User: The target is an ArsR family regulatory protein from Actinomycetes, and the binder is an antibody Fv.

Target: MNPAGVDPFDELAATWFKGLAEPNRVSIVRHLLSGEHRVTDLVEHVGLAQSTVSAHVAVLRRAGMLSSHVHGRATYYALAHPDEIRALLDLVPRGHDASH

Starting Fv: VH: EVQLQESGPSLVKPSQTLSLTCSVTGDSISKRGWSWIRKFPGNKLEYMGYILGSGGTLYHPSLKSRISITRDTSKNQYYLQLNSVTTEDTATYYCARFPLDYWGQGTSVTVSS VL: DIVLTQSPATLSVTPGDSVSLSCRASQSVSSDLHWYQQKSHESPRLLIKYASKLDSGIPSRFSGSGSGTDFTLSINSVETEDFGMYFCQQDYGQPYTFGGGTKLEIK

In silico complex, binder last:
């Protein structure tokens, strides 16, 4: 692999898609479409250990998909690009119905 | 705070192109997605499509061959163009911020000879 | 297309009554179901997003519940300003669709 030959957009796009290349991270992102959440709120929705949810949140943050703010003693996470996430999910082909 | 206002003709002849403008205040259109929706006689609502802050669009499959949503970020406006209209396109047209939290007041369009 | 079926088509009530409006989806929409109010000569107004989240500025007498295919909008103690049309809308899958509406009218 030649890093000097990689288009900067291809690196950006790959980082973005790697953030979503995990079902639990997609689930977290879908819940964040409804508004900001603390990690404990996400734990309740996703049903994973808090340390696992926190690790997924960290991956999404490093990919540039999340913003955060502190309110009181809690950190709240939101999607940095919610419209683009909704549009990306809209493009996922919805295949066979349950009858298949 | 965010306000949307539709403008354009109230009467369009069949086979012509319907062109509507949505003027947005209180938000920058380059930062968000924006939608067009229409309400037919009889209270049936149809989601027509949207344009993203990046300029990408997605259209209702039944309209894809005749619809265009565009924008002018310098005017903070976005537009609907619907080609080859028929009387079945008679409706009240709304602009709205994606995911449909702020709506314009609507504009009534009649397609008639 | 995902069909949203609202019932009843018309609901006649006296102010002070508590009511529930139904929206049923032809397939699961998870929690991607939103409720709008439209009064005569007004634009639609978002009430409930994501099945149960009250939009900012909406009175607390409104509430929403459900997931998957069955959703309910509840109004605790209807006020005279609440009469009008109510629509559900899904953005789980394209094309995004609306229900046919429920008219809430004074008895």
């Amino acid at each position: 692999m030649n890093p000097a030959g990689v288009d900067p957009f291809d690196e950006l796009a790959a980082t973005w898609f790697k953030g979503l290349a995990e079902p639990n991270r997609v689930s977290i992102v879908r819940h964040l479409l409804s508004g900001e959440h603390r990690v404990t709120d996400l734990v309740e929705h996703v049903g994973l250990a808090q340390s696992t949810v926190s690790a997924h949140v960290a991956v999404l943050r490093r990919a540039g998909m999340l913003s955060s703010h502190v309110h009181g003693r809690a950190t709240y996470y939101a999607l940095a690009h919610p419209d683009e996430i909704r549009a990306l999910l809209d493009l996922v082909p919805r295949g066979h119905d349950a009858s298949h | 705070e965010v306000q949307l206002q539709e403008s354009g003709p109230s009467l369009v002849k069949p086979s012509q192109t319907l062109s509507l403008t949505c003027s947005v205040t209180g938000d920058s259109i380059s930062k968000r997605g924006w939608s067009w929706i229409r309400k037919f006689p009889g209270n049936k609502l149809e989601y027509m499509g949207y344009i993203l802050g990046s300029g990408g669009t997605l259209y209702h499959p039944s309209l894809k061959s005749r619809i265009s949503i565009t924008r002018d970020t310098s005017k903070n406006q976005y537009y609907l163009q619907l080609n080859s209209v028929t009387t079945e396109d008679t409706a009240t047209y709304y602009c709205a911020r994606f995911p449909l939290d702020y709506w314009g007041q609507g504009t009534s369009v009649t397609v008639s000879s | 297309d995902i069909v949203l079926t609202q019932s009843p088509a018309t609901l006649s009530v006296t102010p002070g009554d508590s009511v529930s409006l139904s929206c049923r989806a032809s397939q699961s929409v998870s929690s991607d179901l939103h409720w709008y109010q439209q009064k005569s000569h007004e634009s639609p107004r978002l009430l409930i997003k994501y099945a149960s989240k009250l939009d900012s500025g909406i009175p607390s007498r409104f509430s929403g519940s459900g997931s998957g295919t069955d959703f309910t909008l509840s109004i605790n103690s209807v006020e005279t300003e609440d009469f009008g049309m109510y629509f559900c809308q899904q953005d789980y899958g394209q094309p995004y669709t609306f229900g046919g509406g429920t008219k809430l009218e004074i008895k």

Where do they meet?

Expert: On a mostly helical surface, where acidic Asp83 and Asp90 and basic Arg30, Arg86 and loop residue Arg94 accompany Leu33, Ser34 and Ala87. Target residues have no prefix; H: and L: mark the binder's heavy and light chains, each numbered sequentially. All structures and binding effects here are model predictions, not experimental findings. Each variant builds on, and is compared with, the running best.

User: Would H:P99G with L:Q94R disrupt binding?

Expert: Yes, predicted binding weakens, so the start remains the running best. Position H:99 makes no steady contact either way. L:Arg94 packs against Asp90, as glutamine does, and adds Leu91. However, hydrogen bonds from H:Tyr50 to Asp90 and L:Tyr50 to Leu33's backbone disappear, possibly explaining this pairing's setback.

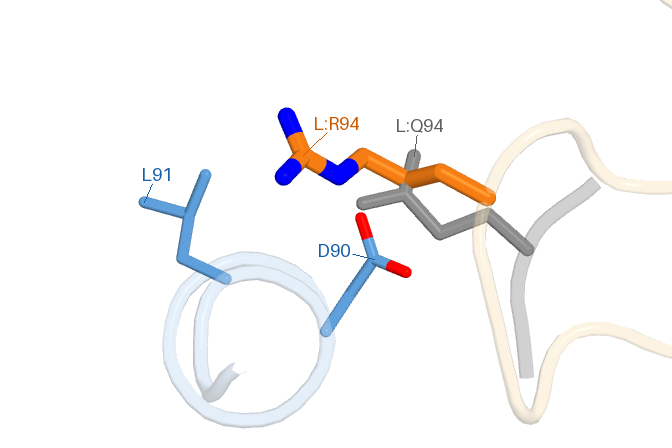
L:Q94R beside Asp90 and Leu91, with old side chains gray, new ones orange and target residues blue. In every panel, a dashed line is a polar contact in that particular model; some don't hold up in repeat predictions, and the text doesn't count them.

User: Is the H:F98M, H:P99G, L:G93E variant a weaker or stronger partner?

Expert: Stronger, by prediction, and it becomes the running best. In CDR-H3, methionine preserves phenylalanine's packing on Asp83 and Arg86, while H:Gly99 makes no lasting contact. L:Gly93 only grazes Arg94, whereas glutamate packs against it and forms a salt bridge. That charge pairing plausibly helps, though its share isn't isolated.

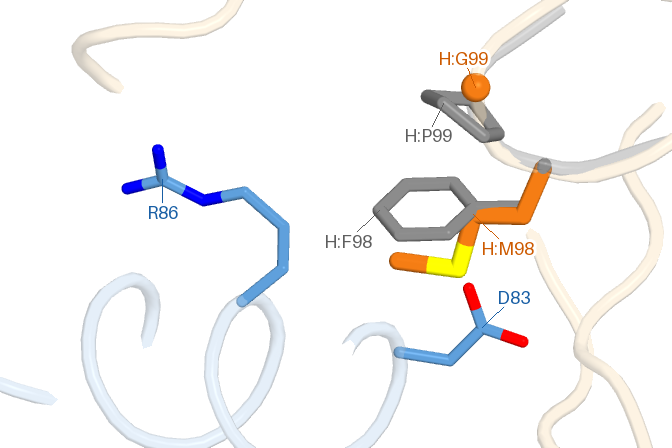
H:F98M and H:P99G with Asp83 and Arg86.

User: Evaluate the effect of H:G33K with L:D91Y on affinity.

Expert: Predicted affinity decreases sharply, and no reliable pose emerges. In the running best, H:Gly33 and L:Asp91 make backbone hydrogen bonds to Asp83 and Arg86, respectively. Bulkier side chains may prevent such close approaches.

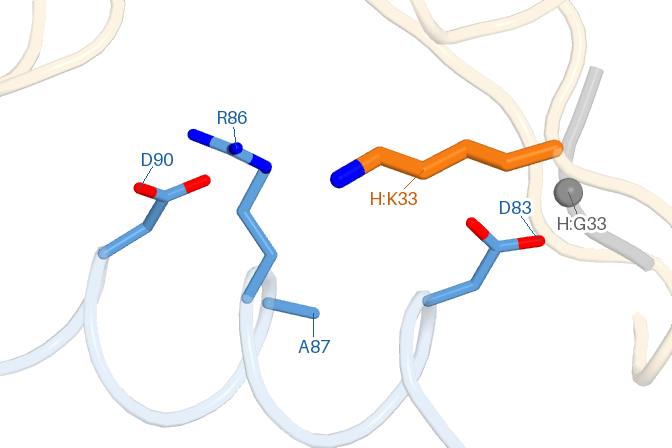
H:G33K near Asp83, Arg86, Ala87 and Asp90.

User: With L:D32L, L:Y50L and L:Y92H, would the binder hold more firmly?

Expert: No, less firmly in the model, and the pose shifts. L:Leu32 merely packs on Arg30, surrendering salt bridges to Arg30 and Arg86. L:Leu50 touches His31 and Ser34 but loses Leu33. L:His92 makes backbone hydrogen bonds to Arg30 and Arg94, without tyrosine's packing. Neighboring contacts rearrange too, including a new L:Asp91 salt bridge to Arg86. Removing an acid between two arginines seems a likely cost.

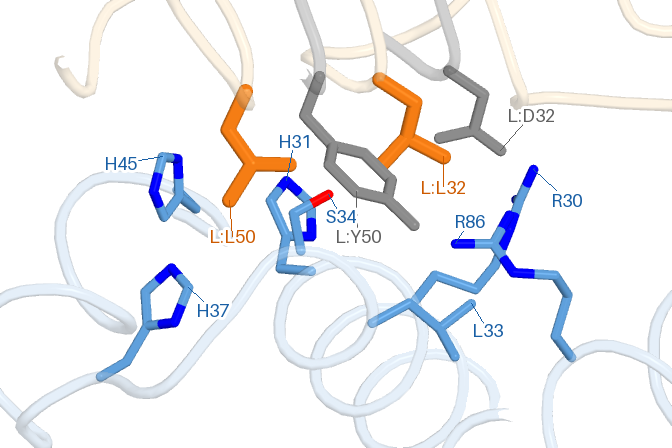
L:Y50L and L:D32L near Arg30, His31, Leu33, Ser34 and Arg86.

User: Predict the direction in which L:Q94R with L:Y96H shifts affinity.

Expert: Upward; predicted affinity rises, giving a new running best. L:Arg94 keeps glutamine's packing on Asp90 without its hydrogen bond, while L:His96 keeps tyrosine's hydrogen bond without its packing. H:Leu58 gains contact with Leu91, and L:Tyr50 loses its hydrogen bond to Leu33. Positive charge near Asp90 may help, but L:Q94R also appears in the first, unfavorable variant, so context seems to matter.

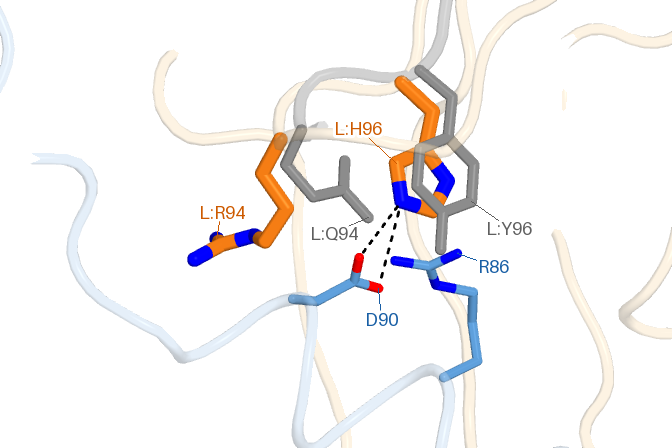
L:Y96H and L:Q94R with Arg86 and Asp90.

User: Would H:Y50R with H:L52Y disrupt binding?

Expert: Yes, severely, in a prediction that yields no dependable complex. H:Tyr50 normally hydrogen-bonds to Asp90 and covers Ala87, while H:Leu52 packs on Asp83 and Ala87. Alanine's tiny side chain may demand a snug fit that these replacements cannot provide.

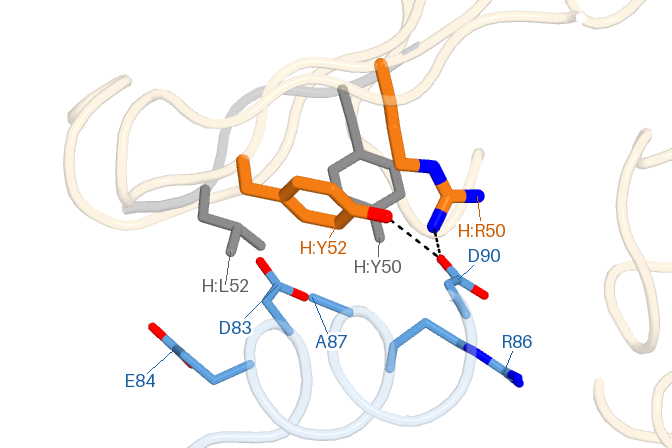
H:L52Y and H:Y50R around Asp83, Ala87 and Asp90.

User: Is the H:G53D, H:S54Y, H:L58I variant a weaker or stronger partner?

Expert: Much weaker, the model suggests, with its placement unresolved. Beforehand, H:Gly53 brushes Glu84, H:Ser54 has no steady contact and H:Leu58 packs on Leu91. Aspartate could repel Glu84, or the substitutions could distort CDR-H2.

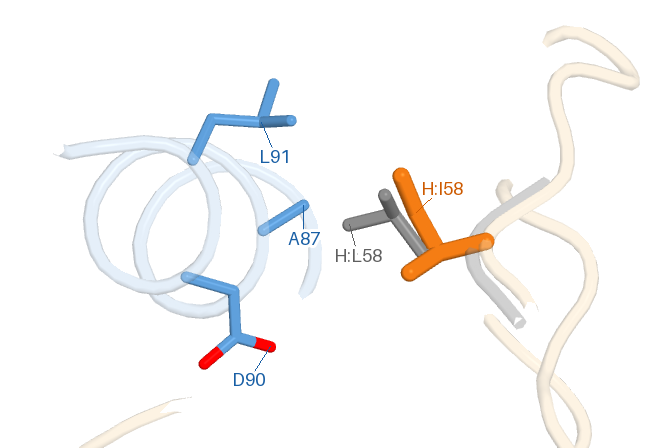
H:L58I overlaid on the earlier pose, near Ala87, Asp90 and Leu91.

User: Evaluate the effect of H:M98H with L:D91N on affinity.

Expert: Computed affinity decreases. H:His98 retains the packing on Asp83 and Arg86 and adds a hydrogen bond to Asp83. Neutral L:Asn91 retains the backbone hydrogen bond to Arg86 but loses aspartate's salt bridge. The lost charge may outweigh the added bond.

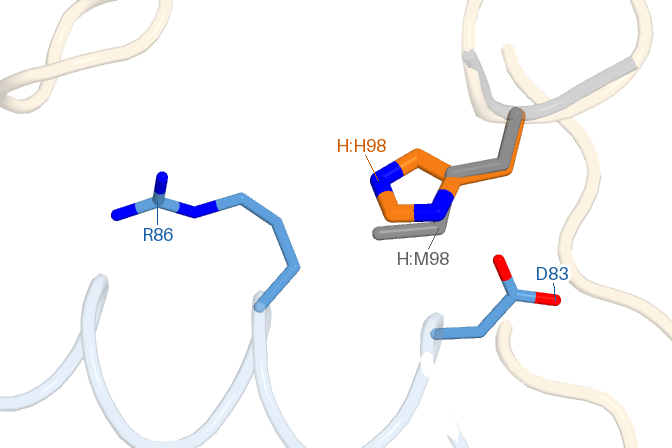
H:M98H beside Asp83 and Arg86.

User: With H:Y50M and L:D32E, would the binder hold more firmly?

Expert: No, far less firmly by prediction, and no credible docking remains. Methionine lacks the hydroxyl that H:Tyr50 offers Asp90. Glutamate preserves the charge of L:Asp32, but its extra length may misalign the salt bridges to Arg30 and Arg86.

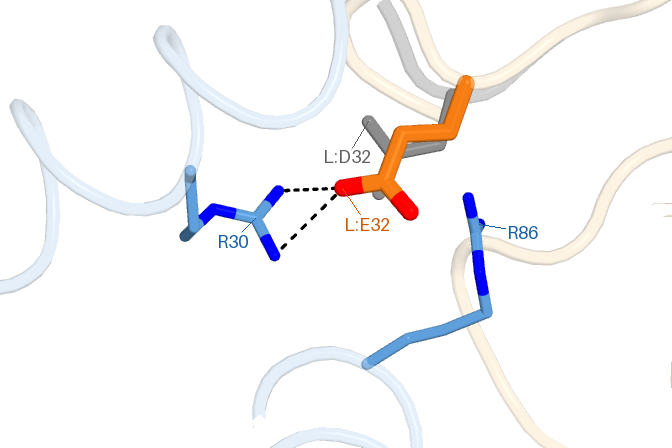
L:D32E with Arg30 and Arg86.

User: Predict the direction in which H:R32K with H:M98D shifts affinity.

Expert: Steeply downward in the model, which cannot place the binder with confidence. Lysine may not reproduce the salt bridge from H:Arg32 to Asp83. Aspartate replaces methionine's packing surface with negative charge beside that same acid, probably a poor match despite nearby Arg86.

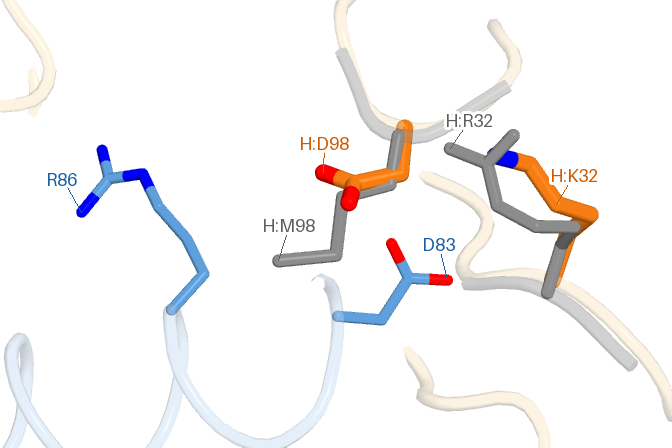
H:M98D and H:R32K near Asp83 and Arg86.

User: Would L:D55E, L:E93G and L:H96Y together disrupt binding?

Expert: Yes, modelled binding weakens. Position L:55 has no steady contact with either acid. L:Tyr96 keeps the hydrogen bond to Asp90 and adds packing there and on Arg86. Glycine, however, gives up L:Glu93's packing on Arg94 and hydrogen bond to the target's His96, which may be the greater loss.

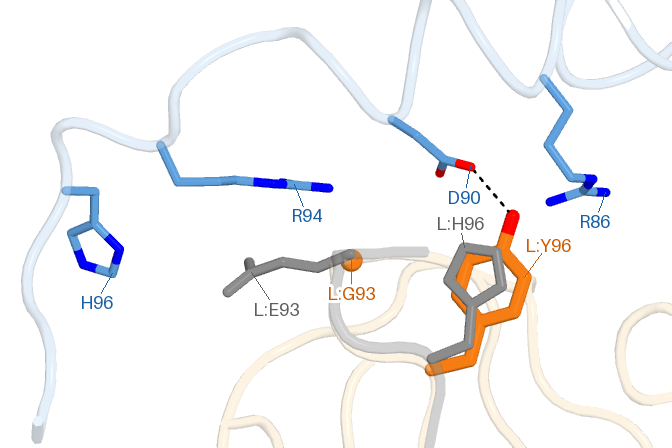
L:H96Y and L:E93G with Arg86, Asp90, Arg94 and His96.

User: Is the H:L58V, L:S30H, L:R94D variant a weaker or stronger partner?

Expert: Far weaker, according to a prediction with no trustworthy pose. Shorter valine may miss Leu91, histidine may spoil L:Ser30's hydrogen bond to Arg30, and L:Asp94 would put like charges together where arginine packs on Asp90.

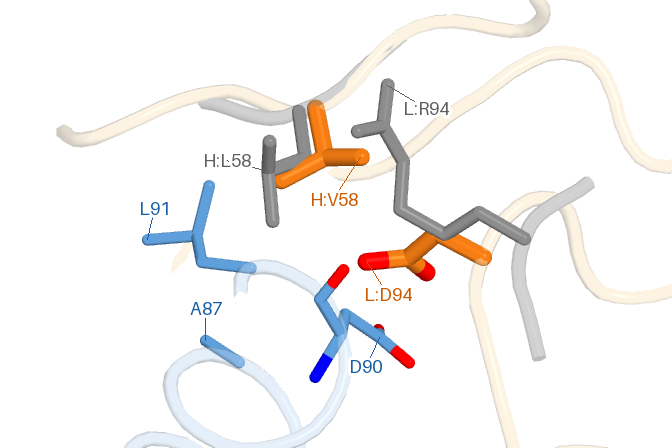
H:L58V and L:R94D overlaid on the earlier pose, near Ala87, Asp90 and Leu91.

User: Evaluate the effect of L:D91E with L:Y92F on affinity.

Expert: Predicted affinity increases, and this becomes the running best. L:Glu91 keeps both the salt bridge and backbone hydrogen bond to Arg86 and adds packing, perhaps through its longer reach. L:Phe92 loses tyrosine's packing on Arg94 but keeps the backbone hydrogen bond, which needs no hydroxyl.

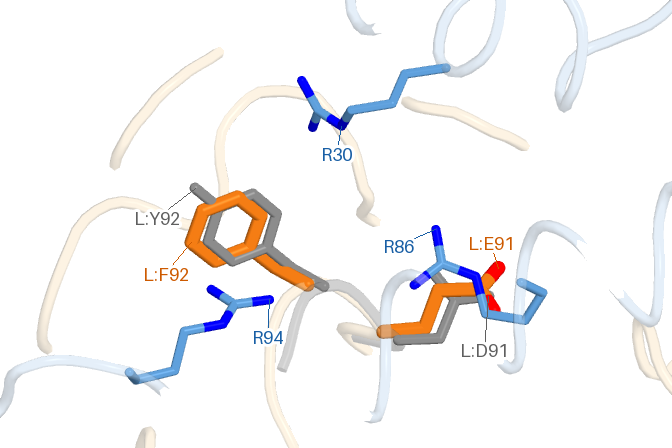
L:D91E and L:Y92F with Arg30, Arg86 and Arg94.

User: With H:K31S and L:D55E, would the binder hold more firmly?

Expert: No, about as firmly as before in the model, so neither is carried forward. Neither position steadily touches the target, before or after.

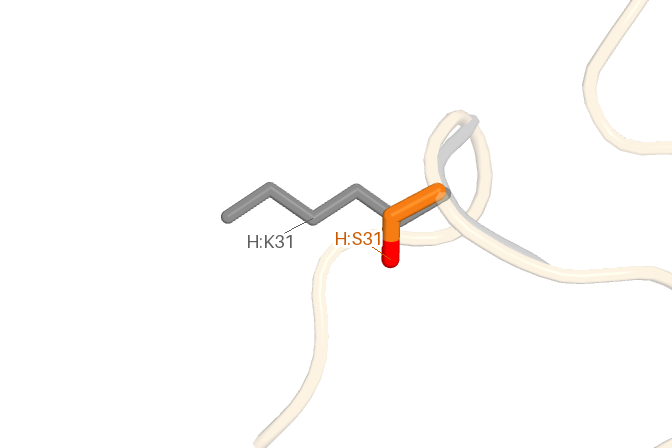
H:K31S, with no target residue close enough to draw.

User: Predict the direction in which H:G33Y with H:Y50R shifts affinity.

Expert: Strongly downward by prediction, leaving the binding geometry uncertain. A ring at H:33 may crowd the backbone bond to Asp83. Arginine could in principle pair with Asp90, but may not replace the fit of H:Tyr50 over Ala87.

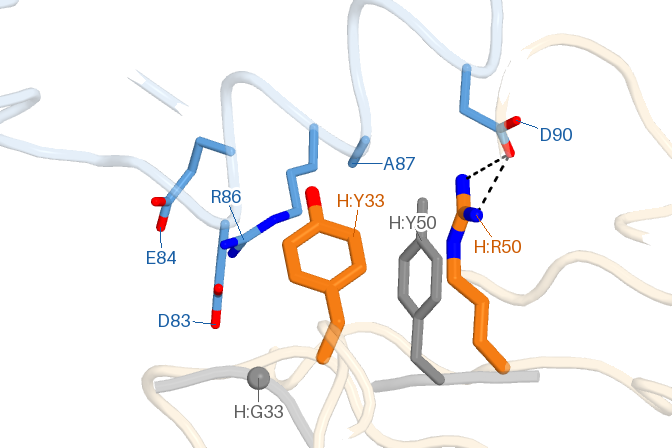
H:Y50R and H:G33Y around Asp83, Ala87 and Asp90.

User: Would H:Y50F with H:L52R disrupt binding?

Expert: Yes, predicted binding falls drastically, without a convincing pose. Phenylalanine keeps the ring but cannot hydrogen-bond to Asp90, and arginine brings length and charge where leucine packs on Asp83 and Ala87. Either could be responsible.

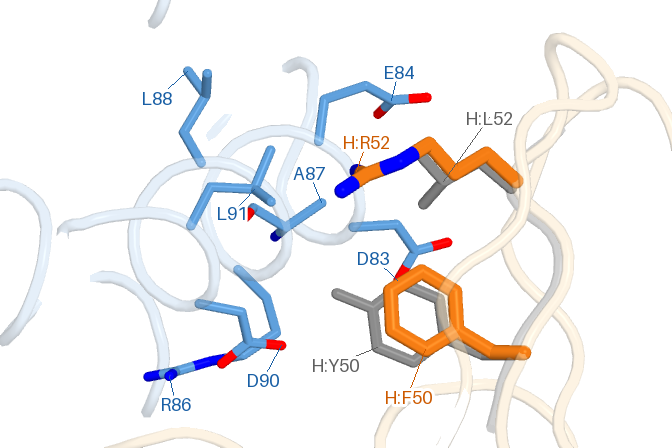
H:L52R and H:Y50F overlaid on the earlier pose, near Asp83, Ala87 and Asp90.

User: Is the L:K49F, L:E93I variant a weaker or stronger partner?

Expert: Much weaker, as modelled. Framework residue L:Phe49 packs on Ser34, which lysine only skims. L:Ile93 still touches Arg94 but loses glutamate's packing and hydrogen bond with the target's His96. Arg86 also loses its salt bridge with L:Asp32 and backbone bond with L:Glu91, suggesting wider disturbance of the polar network.

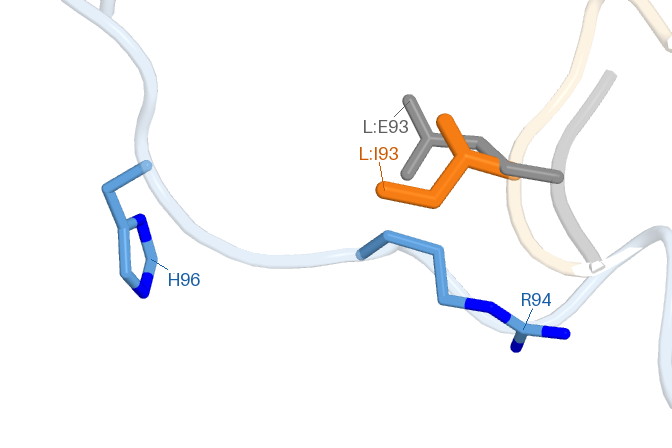
L:E93I beside Arg94 and His96.

User: Which design is best overall?

Expert: The one carrying H:F98M, H:P99G, L:D91E, L:Y92F, L:G93E, L:Q94R and L:Y96H. It is predicted to bind far better than the start, with a confidently modelled interface.

Final Fv: VH: EVQLQESGPSLVKPSQTLSLTCSVTGDSISKRGWSWIRKFPGNKLEYMGYILGSGGTLYHPSLKSRISITRDTSKNQYYLQLNSVTTEDTATYYCARMGLDYWGQGTSVTVSS VL: DIVLTQSPATLSVTPGDSVSLSCRASQSVSSDLHWYQQKSHESPRLLIKYASKLDSGIPSRFSGSGSGTDFTLSINSVETEDFGMYFCQQEFERPHTFGGGTKLEIK

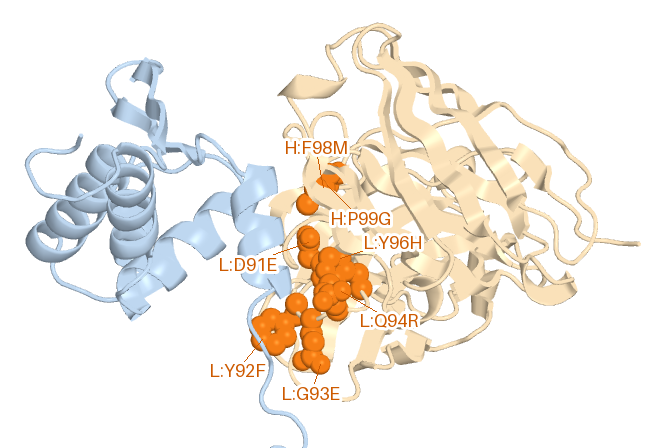
The final complex, target pale blue and binder pale orange, with side chains that differ from the start as orange spheres.

User: What does this target want from a binder?

Expert: The predictions favor matched charges around close packing, though grouped substitutions leave individual roles inferred. On the light chain, they favor acids: L:Asp32 for Arg30 and Arg86, L:Glu91 for Arg86, and L:Glu93 for the Arg94 and His96 loop. L:Ser30 hydrogen-bonds to Arg30, L:Phe92 supplies a backbone bond, and L:Tyr50 covers Leu33 and Ser34.

The target's acids suit donors and positive groups: H:Arg32 for Asp83, and H:Tyr50, L:Arg94 and L:His96 for Asp90. Tiny H:Gly33 and nonpolar H:Leu52, H:Leu58 and H:Met98 complete the fit along that helix.

The predictions argue against bulk at H:33 or H:52, replacing H:Tyr50, neutralizing those light-chain acids, or placing negative charge against Asp83, Glu84 or Asp90.